Paired mutations in a minibinder against the Obg domain of Borreliella afzelii GTPase Obg

Target sequence: YNFKDSVSITVVSGNGGSGCVSFLREKFNAKGGPDGGNGGSGGSVIFKVRENLRTLSFYKNGHVLCAKNGQPGMGFKRSGANGKDLILFVPPNTDIYNENDGTLLCRLENLNDEFVILKGGRGGLGNWNFKTSVRRAPRFAQPGESGNSLNVRLELFLV

Starting binder sequence: GPLTADDVREIMRTILETGMGMDDEELAEFLAEDEAADEEETPEELVARYRRFAARVKNPKVRKQMLFMIDAFERQVREDAAAQ

Computed backbone of the complex, before any changes:
Amino acid sequence: YNFKDSVSITVVSGNGGSGCVSFLREKFNAKGGPDGGNGGSGGSVIFKVRENLRTLSFYKNGHVLCAKNGQPGMGFKRSGANGKDLILFVPPNTDIYNENDGTLLCRLENLNDEFVILKGGRGGLGNWNFKTSVRRAPRFAQPGESGNSLNVRLELFLV
Amino acid sequence: GPLTADDVREIMRTILETGMGMDDEELAEFLAEDEAADEEETPEELVARYRRFAARVKNPKVRKQMLFMIDAFERQVREDAAAQ
């Protein structure tokens, strides 16, 4: 097959949000139990084939494209919002390489093909998850998991 | 098939919502104009509307990036029309 078009970009998945440290405060109870909710997950980076695209020319060399971070957990056991996924559309017959080492990561040949190149970071557990019969008011929560970054080369081939 | 207005809208929204540095108010204005647009907007009309919006973007880095993408879409739209 014949090579047609190439572009190199940086993709970044989102960080997970941290878990919350929070405690119930009730009218007649100064020391409520833990109620900190979980952080949301970071957004993933997903390549998806779009039938009618015939070019990679709308991507710019060196462009950094980021999925959204998850938000922190909140009180009353409320979870933080998940970060929005980044969906990057490519033509059929696009190969994706790790730019740094030249490894082929994925070959997207067909309509409706998609590939998760980077998963978003997990949200951290809030303090309500760590309550036990002994530790009834935990003063800690998990931090969110960091996302990842990757330099990729997209190559479009004519078949 | 030819590049559709939906194709252009989805690609543009995805990239503008990332780390392009468009402030939240400008992004909200962009999305509101996109939502208010005629359902039967052609790709040619969409490209022209996006070019008018880009001219109003104050951050020159964001404006340049939008125009770069708009130029690429316009080229494919014109190539599709010539092939009809």

All structures and binding changes described here were predicted computationally, and none was observed experimentally.

In round 1, T14V+A72Y was predicted to be very harmful. Binder T14 had rested against target I87, and A72 against target S57 and F58, but the variant could not be placed reliably. A tyrosine may have been too large for the alanine's space, although the two mutations were not separated.

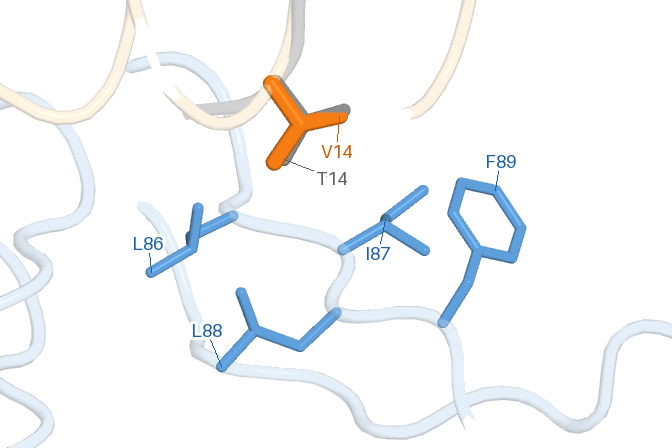
T14V beside target L86, I87, L88 and F89, overlaid on the earlier pose, with the old side chain gray, the new one orange and target residues blue. In every panel, a dashed line is a polar contact in that particular model; the discussion ignores those that don't recur across predictions.

Round 2, L3S+I11R, came out far behind the starting design in the prediction. No dependable binding mode emerged. Binder L3 had only grazed target N52 and L53, whereas I11 had sat among target L53, F58 and F89, a hydrophobic patch probably ill suited to a charged arginine.

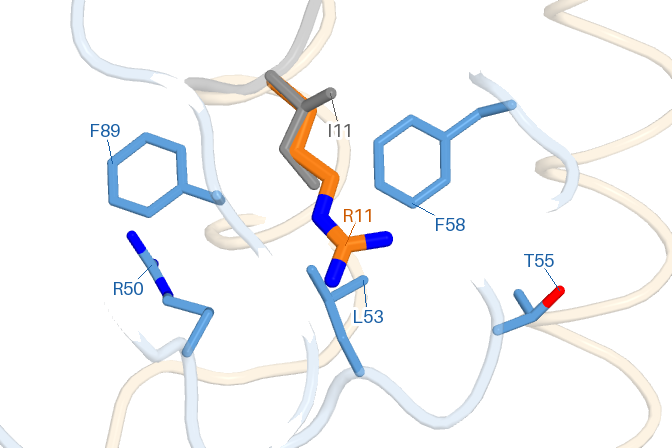
I11R overlaid on the earlier pose, with target R50, L53, T55, F58 and F89.

D7E+R75A, in round 3, was predicted to be harmless but brought no gain. The longer acid at binder position 7 still touched target R50 and hydrogen-bonded to N52, but lost the salt bridge to R50. Binder R75 had merely brushed target S57. The starting design remained the working design.

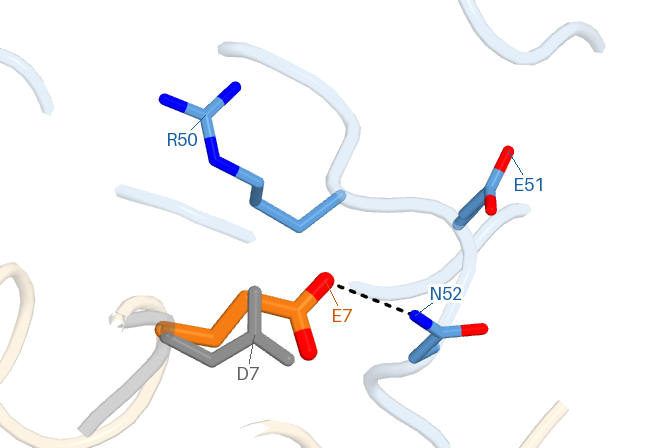
D7E with target R50, E51 and N52.

The prediction for round 4 put G19K+M20Y far behind. These binder loop residues had lightly touched target C66 and H63, respectively, and the variant had no reliable placement. Larger side chains may have crowded the loop or disturbed a turn that needed glycine.

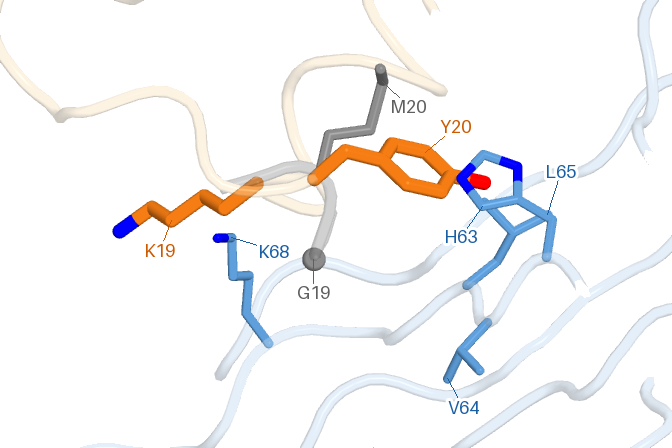
G19K+M20Y overlaid on the earlier pose, with target H63, V64, L65 and K68.

In round 5, I15F+Q76A was predicted to be harmful. Binder I15 had contacted target Y59, and phenylalanine also reached F58, L65 and L88. However, alanine gave up the hydrogen bond from Q76 to the target N52 backbone and its contact with R54, while binder F73 left target F58. These losses may have outweighed the broader hydrophobic contact.

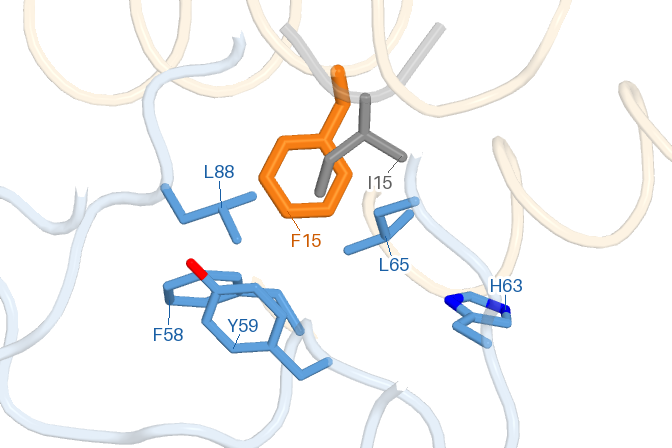
I15F with target F58, Y59, H63, L65 and L88.

Round 6, T18G+F68E, came out far ahead in the prediction and became the working design. Binder T18 had leaned on target L86, whereas glycine formed a backbone-to-backbone hydrogen bond with target C66, and the neighboring G19 backbone gained one to target H63. Removing the side chain plausibly let the end of helix 1 approach the target strand. In helix 4, glutamate exchanged the contacts of F68 with target F58, Y59 and K60 for a salt bridge to K60. Either mutation, or both, could have supplied the gain.

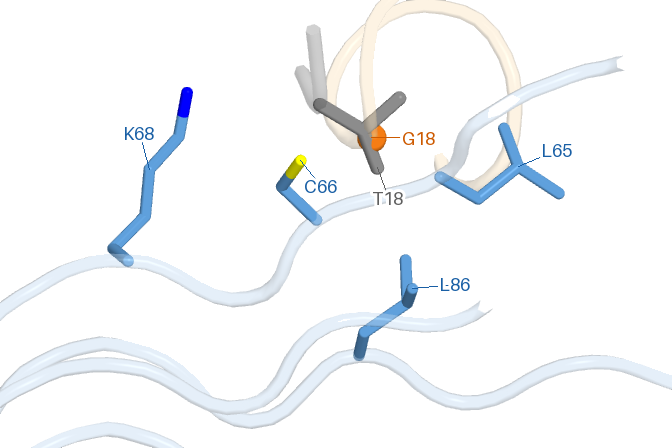
T18G with target L65, C66, K68 and L86.

M20A+Q65S was predicted to be very harmful in round 7. Alanine lost the light contact of binder M20 with target H63. Binder Q65 had lain against target K60, but serine instead met target H63 and the V64 backbone. The whole binder shifted, and its N-terminal backbone lost hydrogen bonds to target N52 and R54, so the new contacts apparently came at a cost elsewhere.

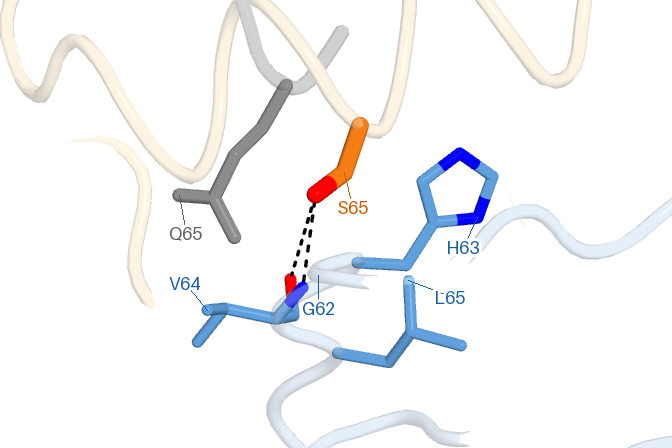
Q65S with target G62, H63, V64 and L65, the old binder overlaid on the new pose.

In round 8, M69L+I70V fell far behind in the prediction. Leucine touched target F58 as methionine had, and binder position 70 made no steady target contact in either form, leaving the result unexplained locally. Backbone hydrogen bonds from binder G1, P2 and E17 disappeared, perhaps because altered internal packing displaced the helices.

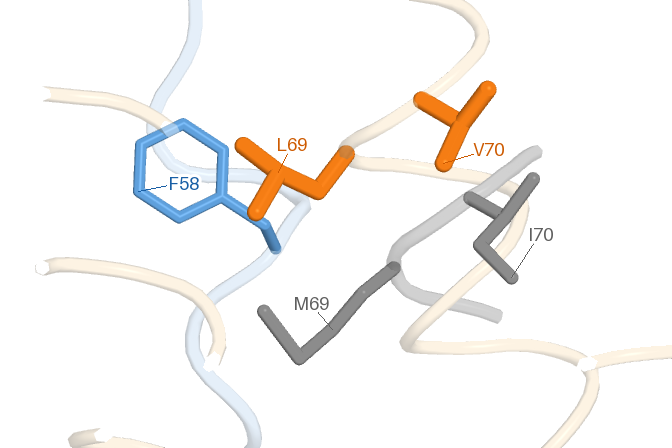
M69L+I70V with target F58.

Round 9, T14S+Q65D, was predicted to be helpful and was carried forward. Where binder T14 had rested against target I87, serine hydrogen-bonded to that residue's backbone. Aspartate kept the contact of binder Q65 with target K60 and added a salt bridge, giving this lysine a second acidic partner beside binder E68. Both new interactions were plausible contributors.

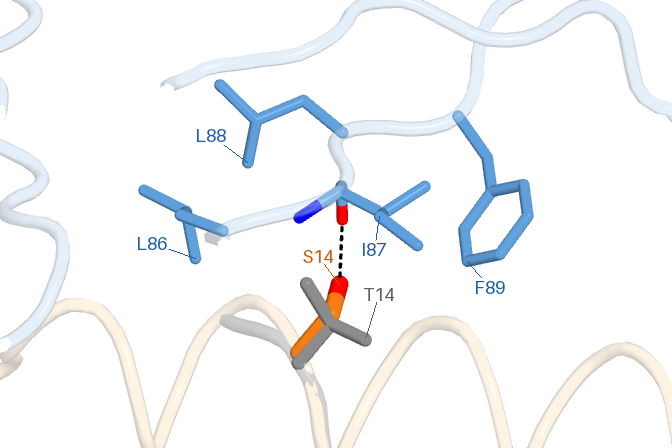
T14S with target L86, I87, L88 and F89.

For M20H+M69I, in round 10, the prediction was a large step backward. The two binder methionines had grazed target H63 and lain against target F58, respectively, and the variant could not be positioned with confidence. Their flexible, unbranched side chains may have fitted where a ring or a branched residue could not.

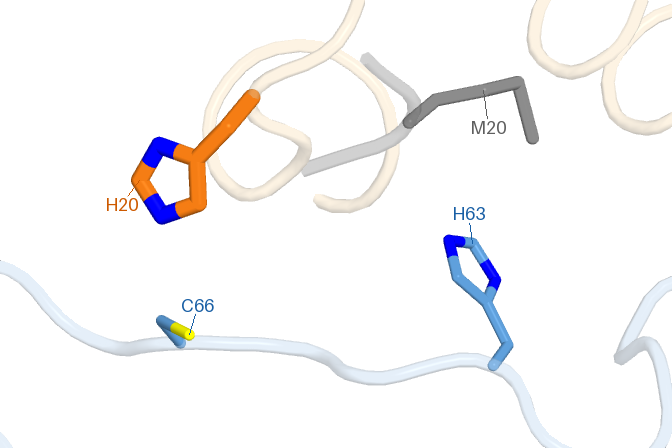
M20H overlaid on the earlier pose, with target H63 and C66.

In round 11, L3Y+D7N was predicted to be very harmful. Tyrosine preserved the contacts that binder L3 now made with target N52 and L53. Neutral asparagine, however, lost both the salt bridge from D7 to target R50 and its hydrogen bond to N52. Since glutamate had been tolerated without that salt bridge, the hydrogen bond or the negative charge may have mattered more, though the tyrosine could also have been responsible.

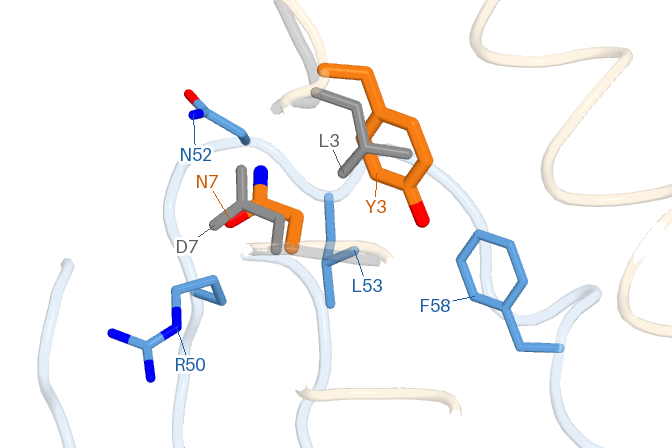
L3Y+D7N with target R50, N52, L53 and F58.

L3A+D65N came out behind in the prediction for round 12. Alanine only brushed target N52 and R54, losing the leucine's contact with L53. Asparagine reduced the salt bridge with target K60 to a hydrogen bond. Each mutation thus appeared to weaken an existing interaction.

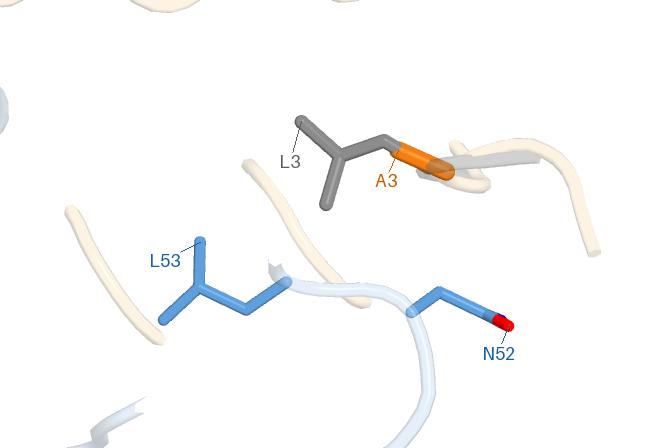
L3A with target N52 and L53.

Round 13 paired L3Y+D65S, which was predicted to be strongly harmful. Tyrosine touched target N52 and L53 and also reached F58, but serine lost target K60 and found no steady replacement. Binder A72 also moved off target S57. As in round 12, the result was consistent with a preference for an acid near K60, although position 3 had changed both times.

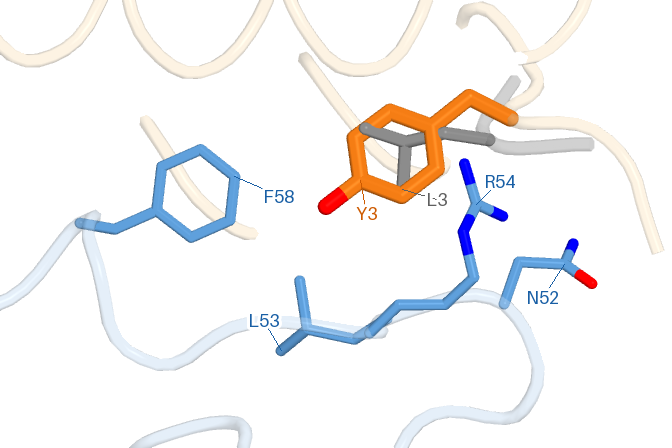
L3Y with target N52, L53, R54 and F58.

The prediction placed I11E+D65E far behind in round 14. The variant had no credible binding mode. Binder position 65 kept its charge, so the likelier cause was the carboxylate introduced among target L53, F58 and F89. Together with I11R, this suggested that the patch accepted neither sign of charge.

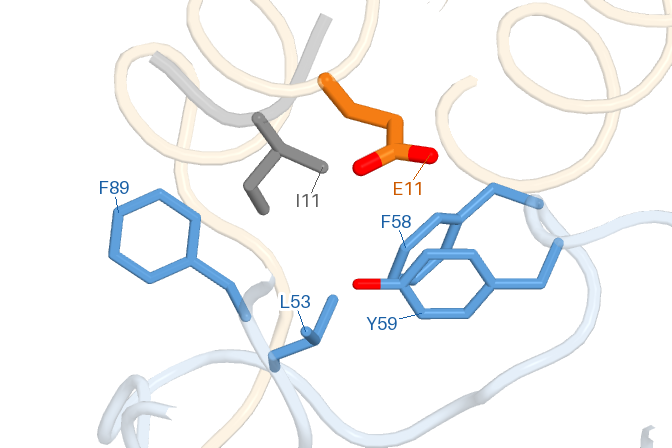
I11E overlaid on the earlier pose, with target L53, F58, Y59 and F89.

In round 15, M20D+F73H was predicted to be very harmful. Aspartate grazed target V64 instead of H63, and the adjacent binder G19 lost its backbone hydrogen bond to H63. Histidine still met target F58, but offered it a more polar surface than phenylalanine had. A new salt bridge from binder E79 to target R54 apparently did not compensate.

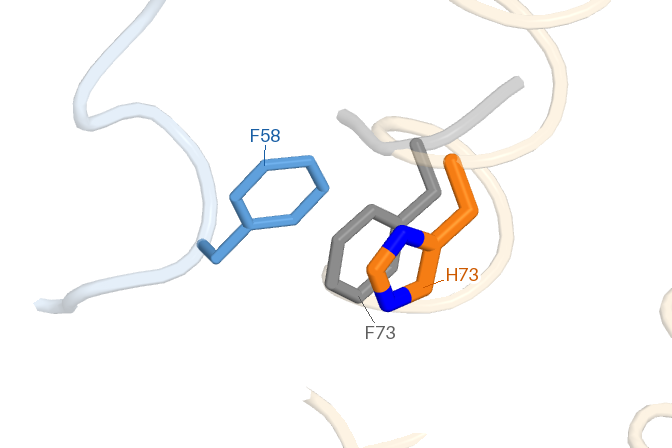
F73H with target F58.

E17P+Q76E, in round 16, also landed far behind in the prediction. Proline retained the backbone hydrogen bond from binder E17 to target K68, but removed the salt bridge to target K84 and may have distorted helix 1. Glutamate at position 76 gained a salt bridge to target R54 while surrendering hydrogen bonds to the N52 and R54 backbones. Unlike glutamine, it cannot donate to a backbone carbonyl.

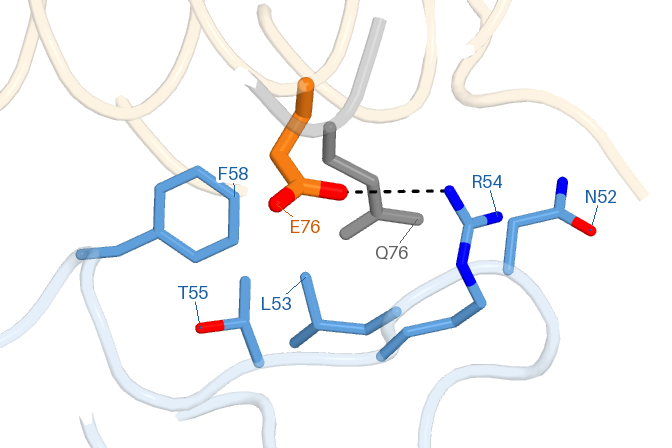
Q76E with target N52, L53, R54, T55 and F58.

In round 17, E10A+F73L was predicted to be helpful and became the working design. Alanine lost the salt bridge from binder E10 to target R50 but stayed against F89, and leucine kept the contact of F73 with target F58. Binder I15 gained target L65, while E17 lost its backbone hydrogen bond to target K68. The contacts did not clearly explain the gain, though alanine's helix preference or a better leucine fit might have contributed.

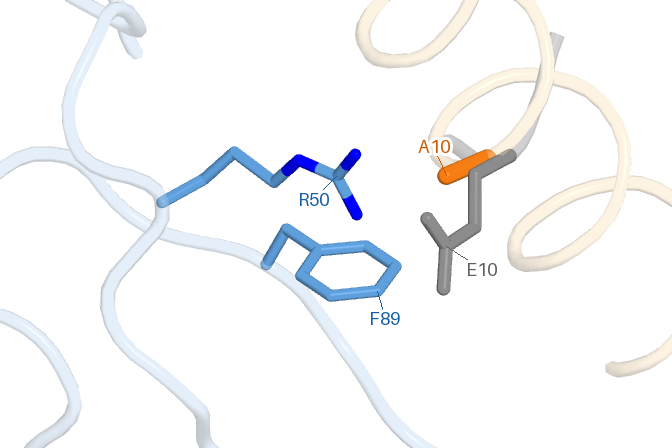
E10A with target R50 and F89.

The best design overall carried E10A+T14S+T18G+Q65D+F68E+F73L. It came out far ahead of the starting design in the prediction, with a confidently modelled interface.

Final binder sequence: GPLTADDVRAIMRSILEGGMGMDDEELAEFLAEDEAADEEETPEELVARYRRFAARVKNPKVRKDMLEMIDALERQVREDAAAQ

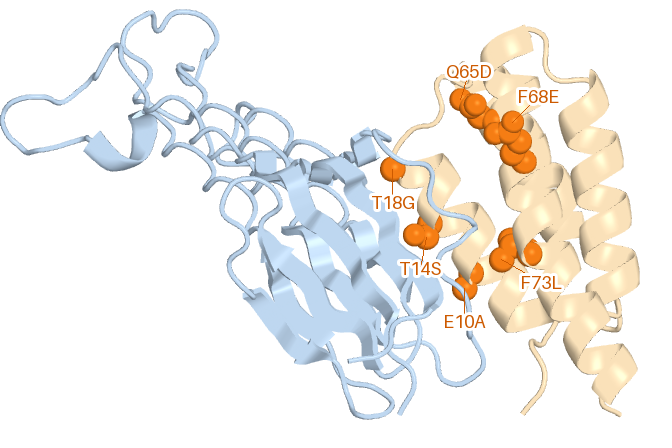
The final complex, with the target pale blue, the binder pale orange and side chains that differ from the start as orange spheres.

Because every mutation was tested in a pair, individual preferences remained inferences. The predictions favored a hydrophobic center, with binder I11 against target L53, F58 and F89, and I15, M69, A72 and L73 also surrounding target F58. Along the target strands, they favored small binder residues: A10 against F89, S14 bonded to the I87 backbone, and G18 and G19 bonded through their backbones to C66 and H63. Acids suited the basic rim, with binder D65 and E68 at target K60, D7 at R50, E17 at K84 and D80 at R54, while binder Q76 supplied an amide for the target N52 and R54 backbones.

The predictions argued against charge at binder position 11, neutralizing D7 or D65, and proline at position 17. Every variant that replaced binder L3, M20, M69 or Q76 also fell behind, even though M20 made little direct contact. An extra salt bridge or broader hydrophobic contact was not enough in variants that gave up backbone hydrogen bonds at positions 19 or 76.